# Nanobody edits against a Parcubacteria peptidase A2 domain-containing protein

The starting design is a nanobody (VHH) modelled against a peptidase A2 domain-containing protein from the Parcubacteria group, possibly a single domain of it. All structures and binding outcomes are computed, not measured. Numbering is sequential along each chain.

Target: MKFQYWTASGVLDTRGKMVKRPMLEVEFVDKDGIKTNAVGLIDSGADTTMLNIQYADSLGIKLDEKNTRNILGVGNGTVRVYVSRFRFKIKRMEGGEIEVPAWYVDSNNVDILLGQEVFFELFKIKFEKDHGVFELSQVKK

Starting design: QVQLQESGGGLVQPGGSLRLSCAASGSMRPSAAFGWYRQPPGKQREWVATITVGHQLLYADSVKGRFAISRDNAKNTVYLQMNDLKPEDTAVYYCNAILTTGNSWGQGTQVTVSS

Computed backbone of the complex, before any changes:
């Protein structure tokens, strides 16, 4: 199934063109039972799916202070993440709920990154940025 | 802790427009994700629109192209511009920070679309 690249508003590349990213719209059910949408960057450079820590509350996930990691951040420091899971459906794509391991991080620069662990094993992913699209195909058993 | 208050609802004819406001009292992070929801008469509350941490705008299919979510950080306020209103848009509209459980739902603001 083909999906459009999303324009990153207010962000220009070195040629002065607006940046476009391969963003995937997903659906989850929040802690109150309300179906809600979010969007995740398909990030082949991320080992593990990462979410802003603010999503844990909406998802009804109780973050455990005993289940944390320190990972390398940009620059000279590390950032603390909480280890948990993320369950979602891909909007406009048939199939059930997907569950991936996830890191929850308190950062103003992270919303949702869909990383290598599990997610990239479920789909063949074809990026056609010259046509402004990417394609997900379910991996056959 | 953030307290949110909805306003701007009213009675409007089909095809009309309204702008809803959600004023935050207290500290609201500029990057916080924020959502509009609605509850039509006799139906369950449903999601309408989101502005994400990454400043992406998301809409339910039923309102896409007619509604616009925006944020004014200087006023600590989130807006929902509703254009081309239809009778099925009749509902109590609620705002909520998608990413916090500390807030209960507010009173909401009534929107009624009727000829």
């Amino acid at each position: 199934m083909k999906f459009q690249y999303w324009t990153a508003s207010g962000v220009l590349d070195t040629r002065g063109k607006m940046v476009k990213r391969p963003m995937l719209e997903v659906e989850f059910v929040d802690k109150d039972g309300i179906k809600t949408n979010a969007v995740g960057l398909i990030d082949s450079g991320a080992d593990t799916t990462m979410l802003n820590i603010q999503y844990a509350d909406s998802l009804g996930i109780k973050l455990d202070e005993k289940n944390t990691r320190n990972i390398l951040g940009v620059g000279n420091g590390t950032v603390r993440v909480y280890v948990s899971r993320f369950r979602f459906k891909i909007k406009r794509m048939e199939g059930g709920e997907i569950e991936v391991p996830a890191w929850y991080v308190d950062s103003n620069n992270v919303d949702i990154l869909l990383g290598q662990e599990v997610f990239f094993e479920l789909f063949k992913i074809k990026f056609e940025k010259d046509h402004g699209v990417f394609e997900l195909s379910q991996v056959k058993k | 802790q953030v307290q949110l208050q909805e306003s701007g609802g009213g009675l409007v004819q089909p095809g009309g427009s309204l702008r809803l406001s959600c004023a935050a009292s207290g500290s609201m992070r500029p990057s916080a994700a924020f959502g509009w929801y609605r509850q039509p008469p006799g139906k369950q509350r449903e999601w309408v629109a989101t502005i994400t941490v990454g400043h992406q705008l998301l809409y339910a299919d039923s309102v896409k192209g007619r509604f616009a979510i925006s944020r004014d950080n200087a006023k600590n306020t989130v807006y929902l511009q509703m254009n081309d209103l239809k009778p099925e848009d009749t509902a109590v509209y609620y705002c909520n920070a998608i990413l916090t459980t500390g807030n209960s739902w507010g009173q909401g603001t009534q929107v009624t679309v009727s000829s």

The binder's framework covers a target strand, with Y37, R45 and W105 against I34 and W47 against T36 and N37, while binder D61 pairs with target K91. In CDR1, R29 forms a salt bridge with target D106 and S31 hydrogen-bonds to N108. In CDR2, V53 meets target N52 and D111, and Q56 and L58 lie against W6 and V39. CDR3 faces a target helix, with L99 on Q54 and T101 on D57.

## L99F

The predicted effect of L99F on binding is neutral. The aromatic ring in CDR3 rests on target Q54 as leucine does, gaining no partner, and binder W105 leaves target I34. The starting design remains the incumbent.

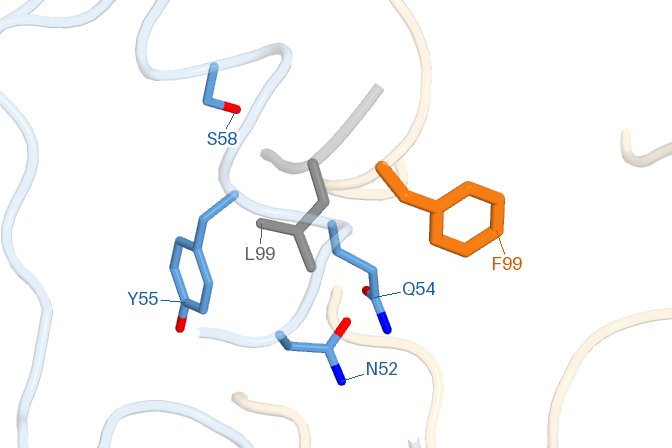
L99F beside target N52, Q54, Y55 and S58, with the old side chain gray, the new one orange and target residues blue. In every panel, a dashed line is a polar contact in that particular model; the description keeps to bonds found in a majority of the models.

## T101H

T101H impairs modelled binding and is dropped. Threonine in CDR3 lies against target D57 and makes a backbone hydrogen bond to it. Histidine only grazes D57, and binder G102 takes over the bond, suggesting that the loop shifts unfavorably around the larger ring.

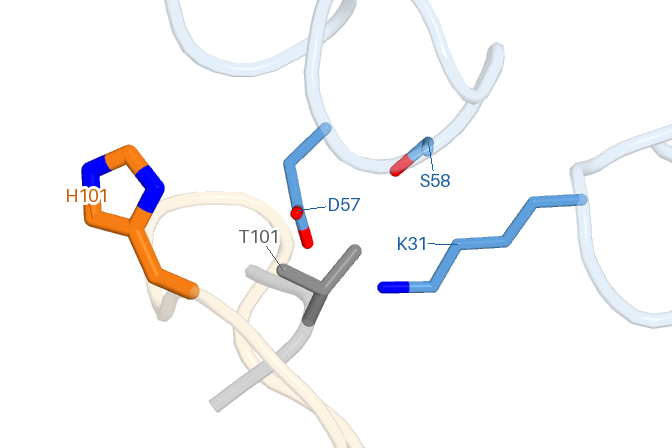
T101H with target K31, D57 and S58.

## L58W

According to the prediction, L58W makes the binder far worse at holding the target. Leucine in CDR2 nestles among target W6, E25, A38 and V39, whereas the candidate cannot be placed reliably. The indole is probably too large for this site, and leucine stays.

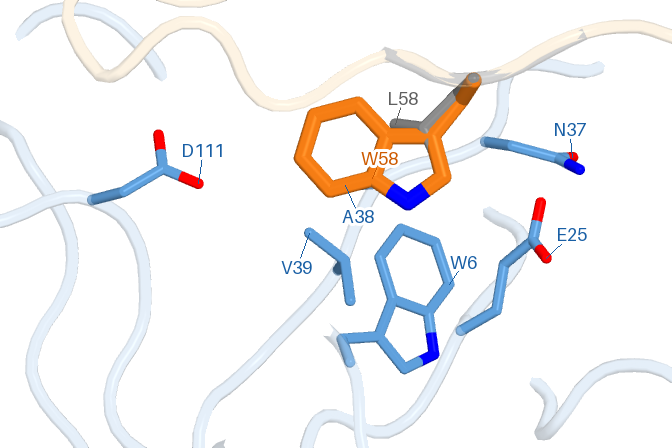
L58W, laid onto the earlier pose, with target W6, E25, N37, A38, V39 and D111.

## T101A

Relative to the incumbent, T101A is expected to bind about the same, and it is not adopted. Alanine gives up the hydrogen bond and close contact with target D57. These therefore seem dispensable, which points to bulk as histidine's problem.

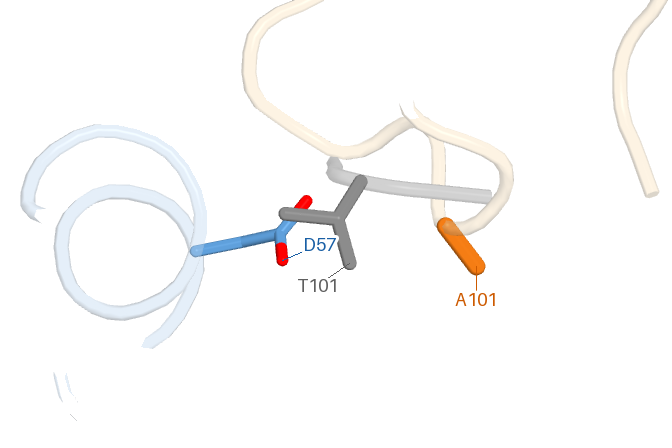
T101A with target D57, the old binder laid onto the new pose.

## T52P

Changing the binder by T52P brings a large predicted impairment. Threonine in CDR2 only brushes target V39, Y55 and D111, yet no dependable complex emerges with proline. Losing the hydroxyl or constraining the backbone could be responsible. Threonine is retained.

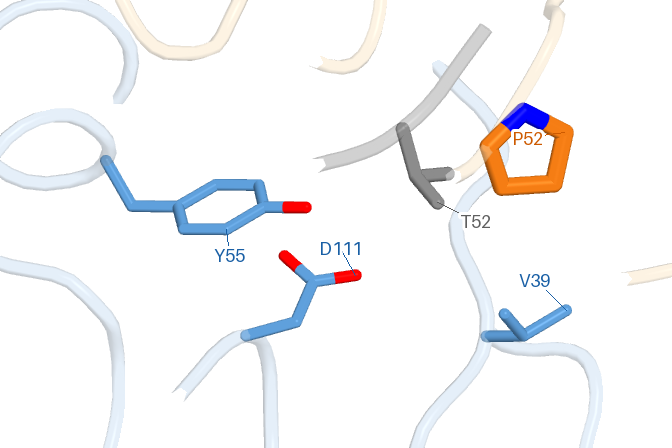
T52P with target V39, Y55 and D111.

## T52I

After T52I, computed affinity is far lower, again without a credible binding mode. Isoleucine keeps threonine's branching but replaces its hydroxyl with a larger nonpolar group, which may suit the neighborhood of charged target D111 poorly. The edit is discarded.

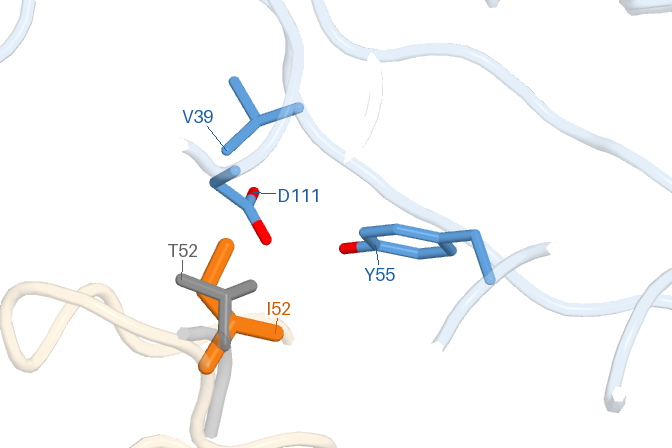
T52I, laid onto the earlier pose, with target V39, Y55 and D111.

## A32N

The effect of A32N on predicted binding is positive, and this candidate becomes the incumbent. Like alanine, the CDR1 asparagine hardly reaches target Q54, so the benefit appears indirect. Binder S31 gains a backbone hydrogen bond to Q54, T52 bonds to target D111, and L58 meets target N37, although W105 leaves I34.

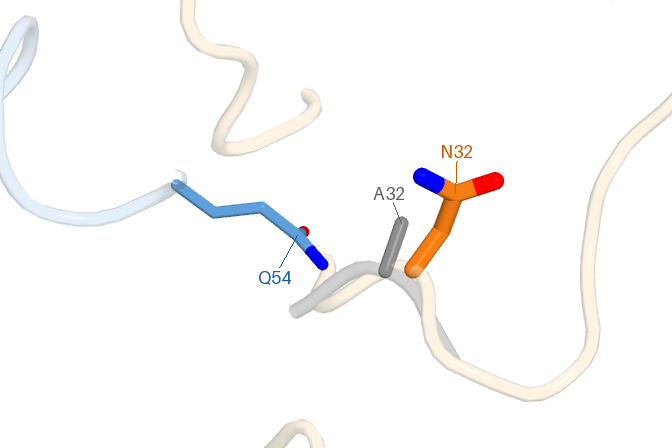
A32N with target Q54.

## T100R

T100R improves modelled binding and joins A32N in the incumbent. Threonine in CDR3 only skims target D57, while arginine lies against target I53 and forms a salt bridge with D106. Reaching both with one polar side chain plausibly explains the gain. Binder N32 and N103 also hydrogen-bond to target Q54 and S58, respectively, and V53 meets Y55, while A33 loses a backbone bond to Q54.

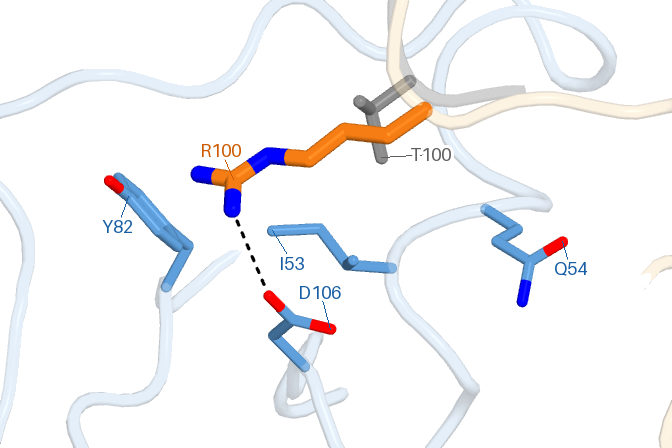
T100R with target I53, Q54, Y82 and D106.

## T52L

T52L is predicted to make the binder much worse at holding the target, leaving its placement uncertain. The incumbent's threonine hydrogen-bonds to target D111, which leucine's side chain cannot do. With proline and isoleucine, this suggests a need for a small polar residue, although size and polarity are not separated. Threonine stays.

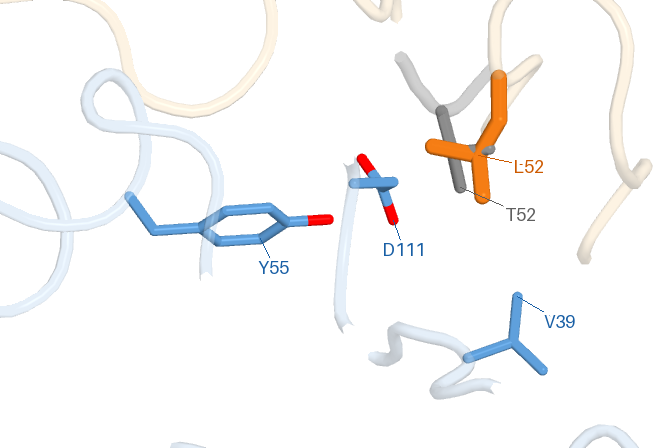
T52L with target V39, Y55 and D111.

## R100S

Relative to the incumbent, R100S is expected to bind worse, so arginine is kept. Serine, apparently too short, loses target I53 and D106 and only skims D57, as threonine did. The accompanying contacts of binder N32, V53 and N103 with target Q54, Y55 and S58 also disappear.

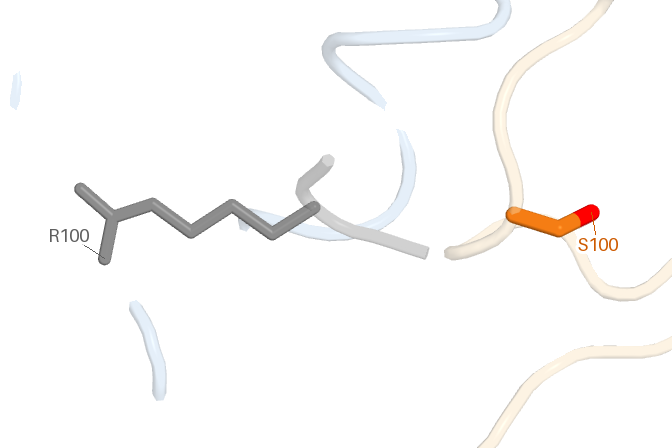
R100S, the old binder laid onto the new pose, with no target residue close enough to draw.

## L99R

L99R has no net effect on computed binding and is not carried forward. Leucine now scarcely meets target Q54, whereas arginine lies along Q54 and D57. Binder R100 leaves target I53 and bonds to D30 and K31. Binder A33 replaces N32 in bonding to Q54, and V53 loses Y55. Gains and losses seem to cancel.

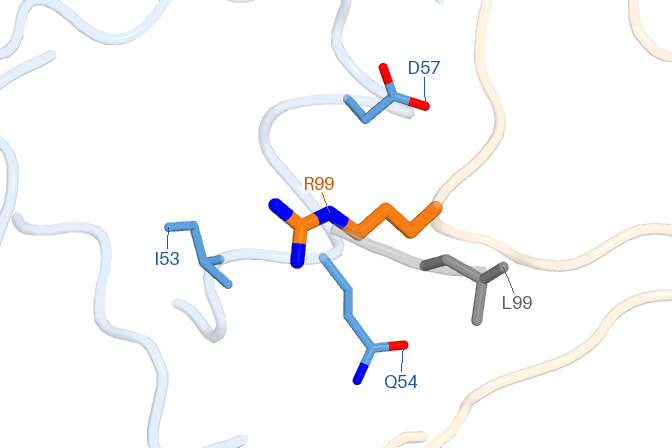
L99R with target I53, Q54 and D57.

## V53I

After V53I, predicted affinity is about the same, and valine stays. Both CDR2 side chains contact target N52, Y55 and D111. Isoleucine adds Q54, and the backbone hydrogen bond moves from Y55 to D111. Binder Y37 gains a bond to target T36 while L58 loses V39. The extra carbon appears merely tolerated.

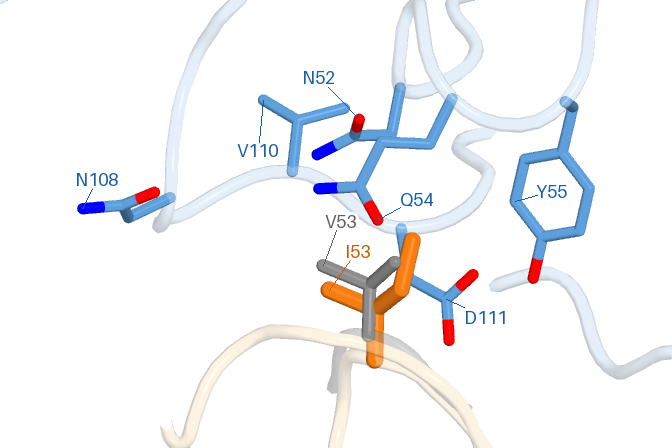
V53I with target N52, Q54, Y55, N108, V110 and D111.

## I98R

The modelled effect of I98R on binding is positive, and the incumbent now carries it alongside A32N and T100R. Isoleucine in CDR3 contacts target Q54, and arginine extends to Y55 as well. Its long, polar-tipped chain may better suit this helix face. Binder A33 and N103 gain backbone hydrogen bonds to target Q54 and D57, respectively, while N32 loses its bond to Q54 and V53 leaves Y55.

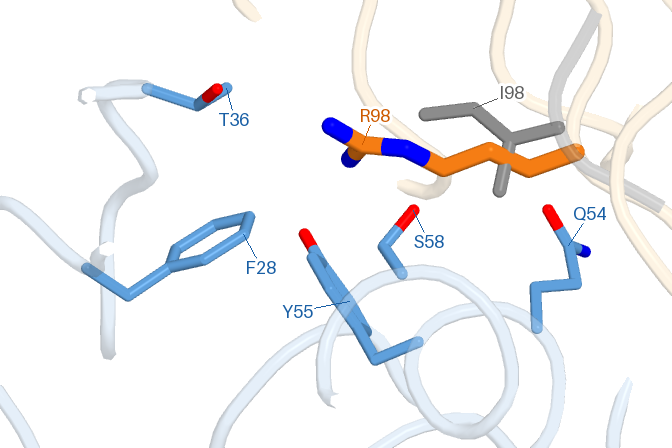
I98R with target F28, T36, Q54, Y55 and S58.

## R100N

R100N leaves predicted binding essentially unchanged, and arginine remains. Asparagine keeps contact with target I53 and replaces the salt bridge to D106 with a hydrogen bond. In this background, engaging both residues seems to matter more than positive charge.

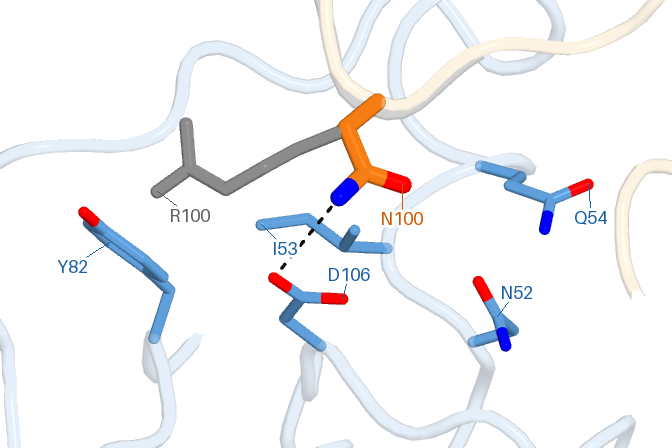
R100N with target N52, I53, Q54, Y82 and D106.

## L58I

According to the prediction, L58I makes the binder no better or worse at holding the target, and it is set aside. The similarly sized isomer retains target W6, N37, A38 and V39. Binder Y37 gains a hydrogen bond to target T36, but K64 approaches the like-charged target K91, and Q56 and N103 lose close contact with V39 and D57, respectively.

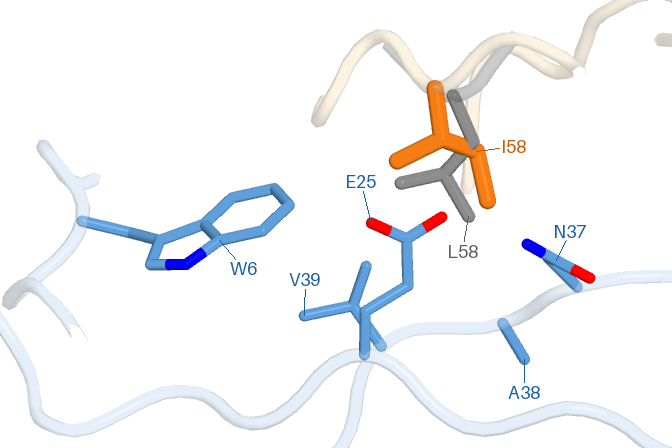
L58I with target W6, E25, N37, A38 and V39.

## Y59Q

Relative to the incumbent, Y59Q is expected to bind about the same and is not adopted. Both CDR2 side chains only graze target N37, consistent with a peripheral position. Binder L58 loses contact with target V39 at no evident cost.

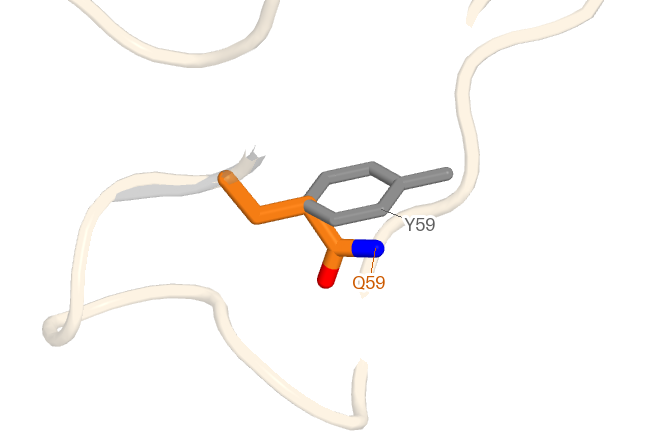
Y59Q, with no target residue close enough to draw.

## Final design

The best design combines A32N, I98R and T100R. It is predicted to bind far better than the start, with a confidently modelled interface.

Final sequence: QVQLQESGGGLVQPGGSLRLSCAASGSMRPSNAFGWYRQPPGKQREWVATITVGHQLLYADSVKGRFAISRDNAKNTVYLQMNDLKPEDTAVYYCNARLRTGNSWGQGTQVTVSS

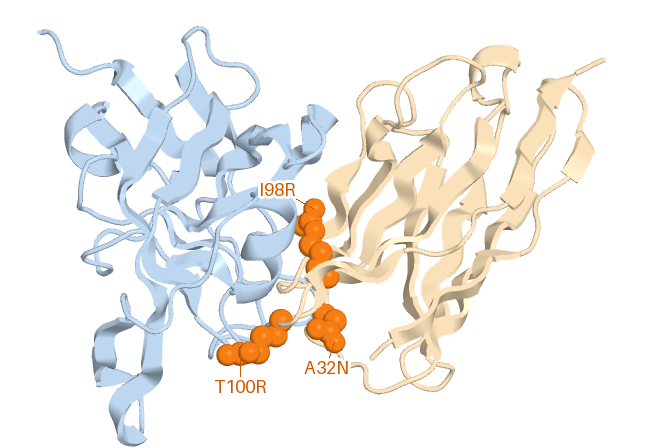
The final complex, with the target pale blue, the binder pale orange and side chains that differ from the start as orange spheres.

## What this target wants

The predictions favor polar side chains in CDR3 that reach the target helix and its neighboring loop. Binder position 98 benefits from arginine against target Q54 and Y55. Position 100 should engage target I53 and D106, as arginine and asparagine do and serine and threonine do not. In CDR1, asparagine is preferred to alanine at 32, apparently indirectly, with the backbones of S31 and A33 bonding to target Q54.

In CDR2, the models favor threonine at 52, bonded to target D111, and a medium aliphatic residue at 58, against target W6, A38 and V39. The framework contacts with target I34, T36, N37 and K91 persist, although their importance is untested.

Binder positions 53, 59 and 99 tolerate the edits tried without predicted gain, as does 101 with alanine. The predictions argue against histidine at 101 and, most strongly, against tryptophan at 58 and proline, isoleucine or leucine at 52.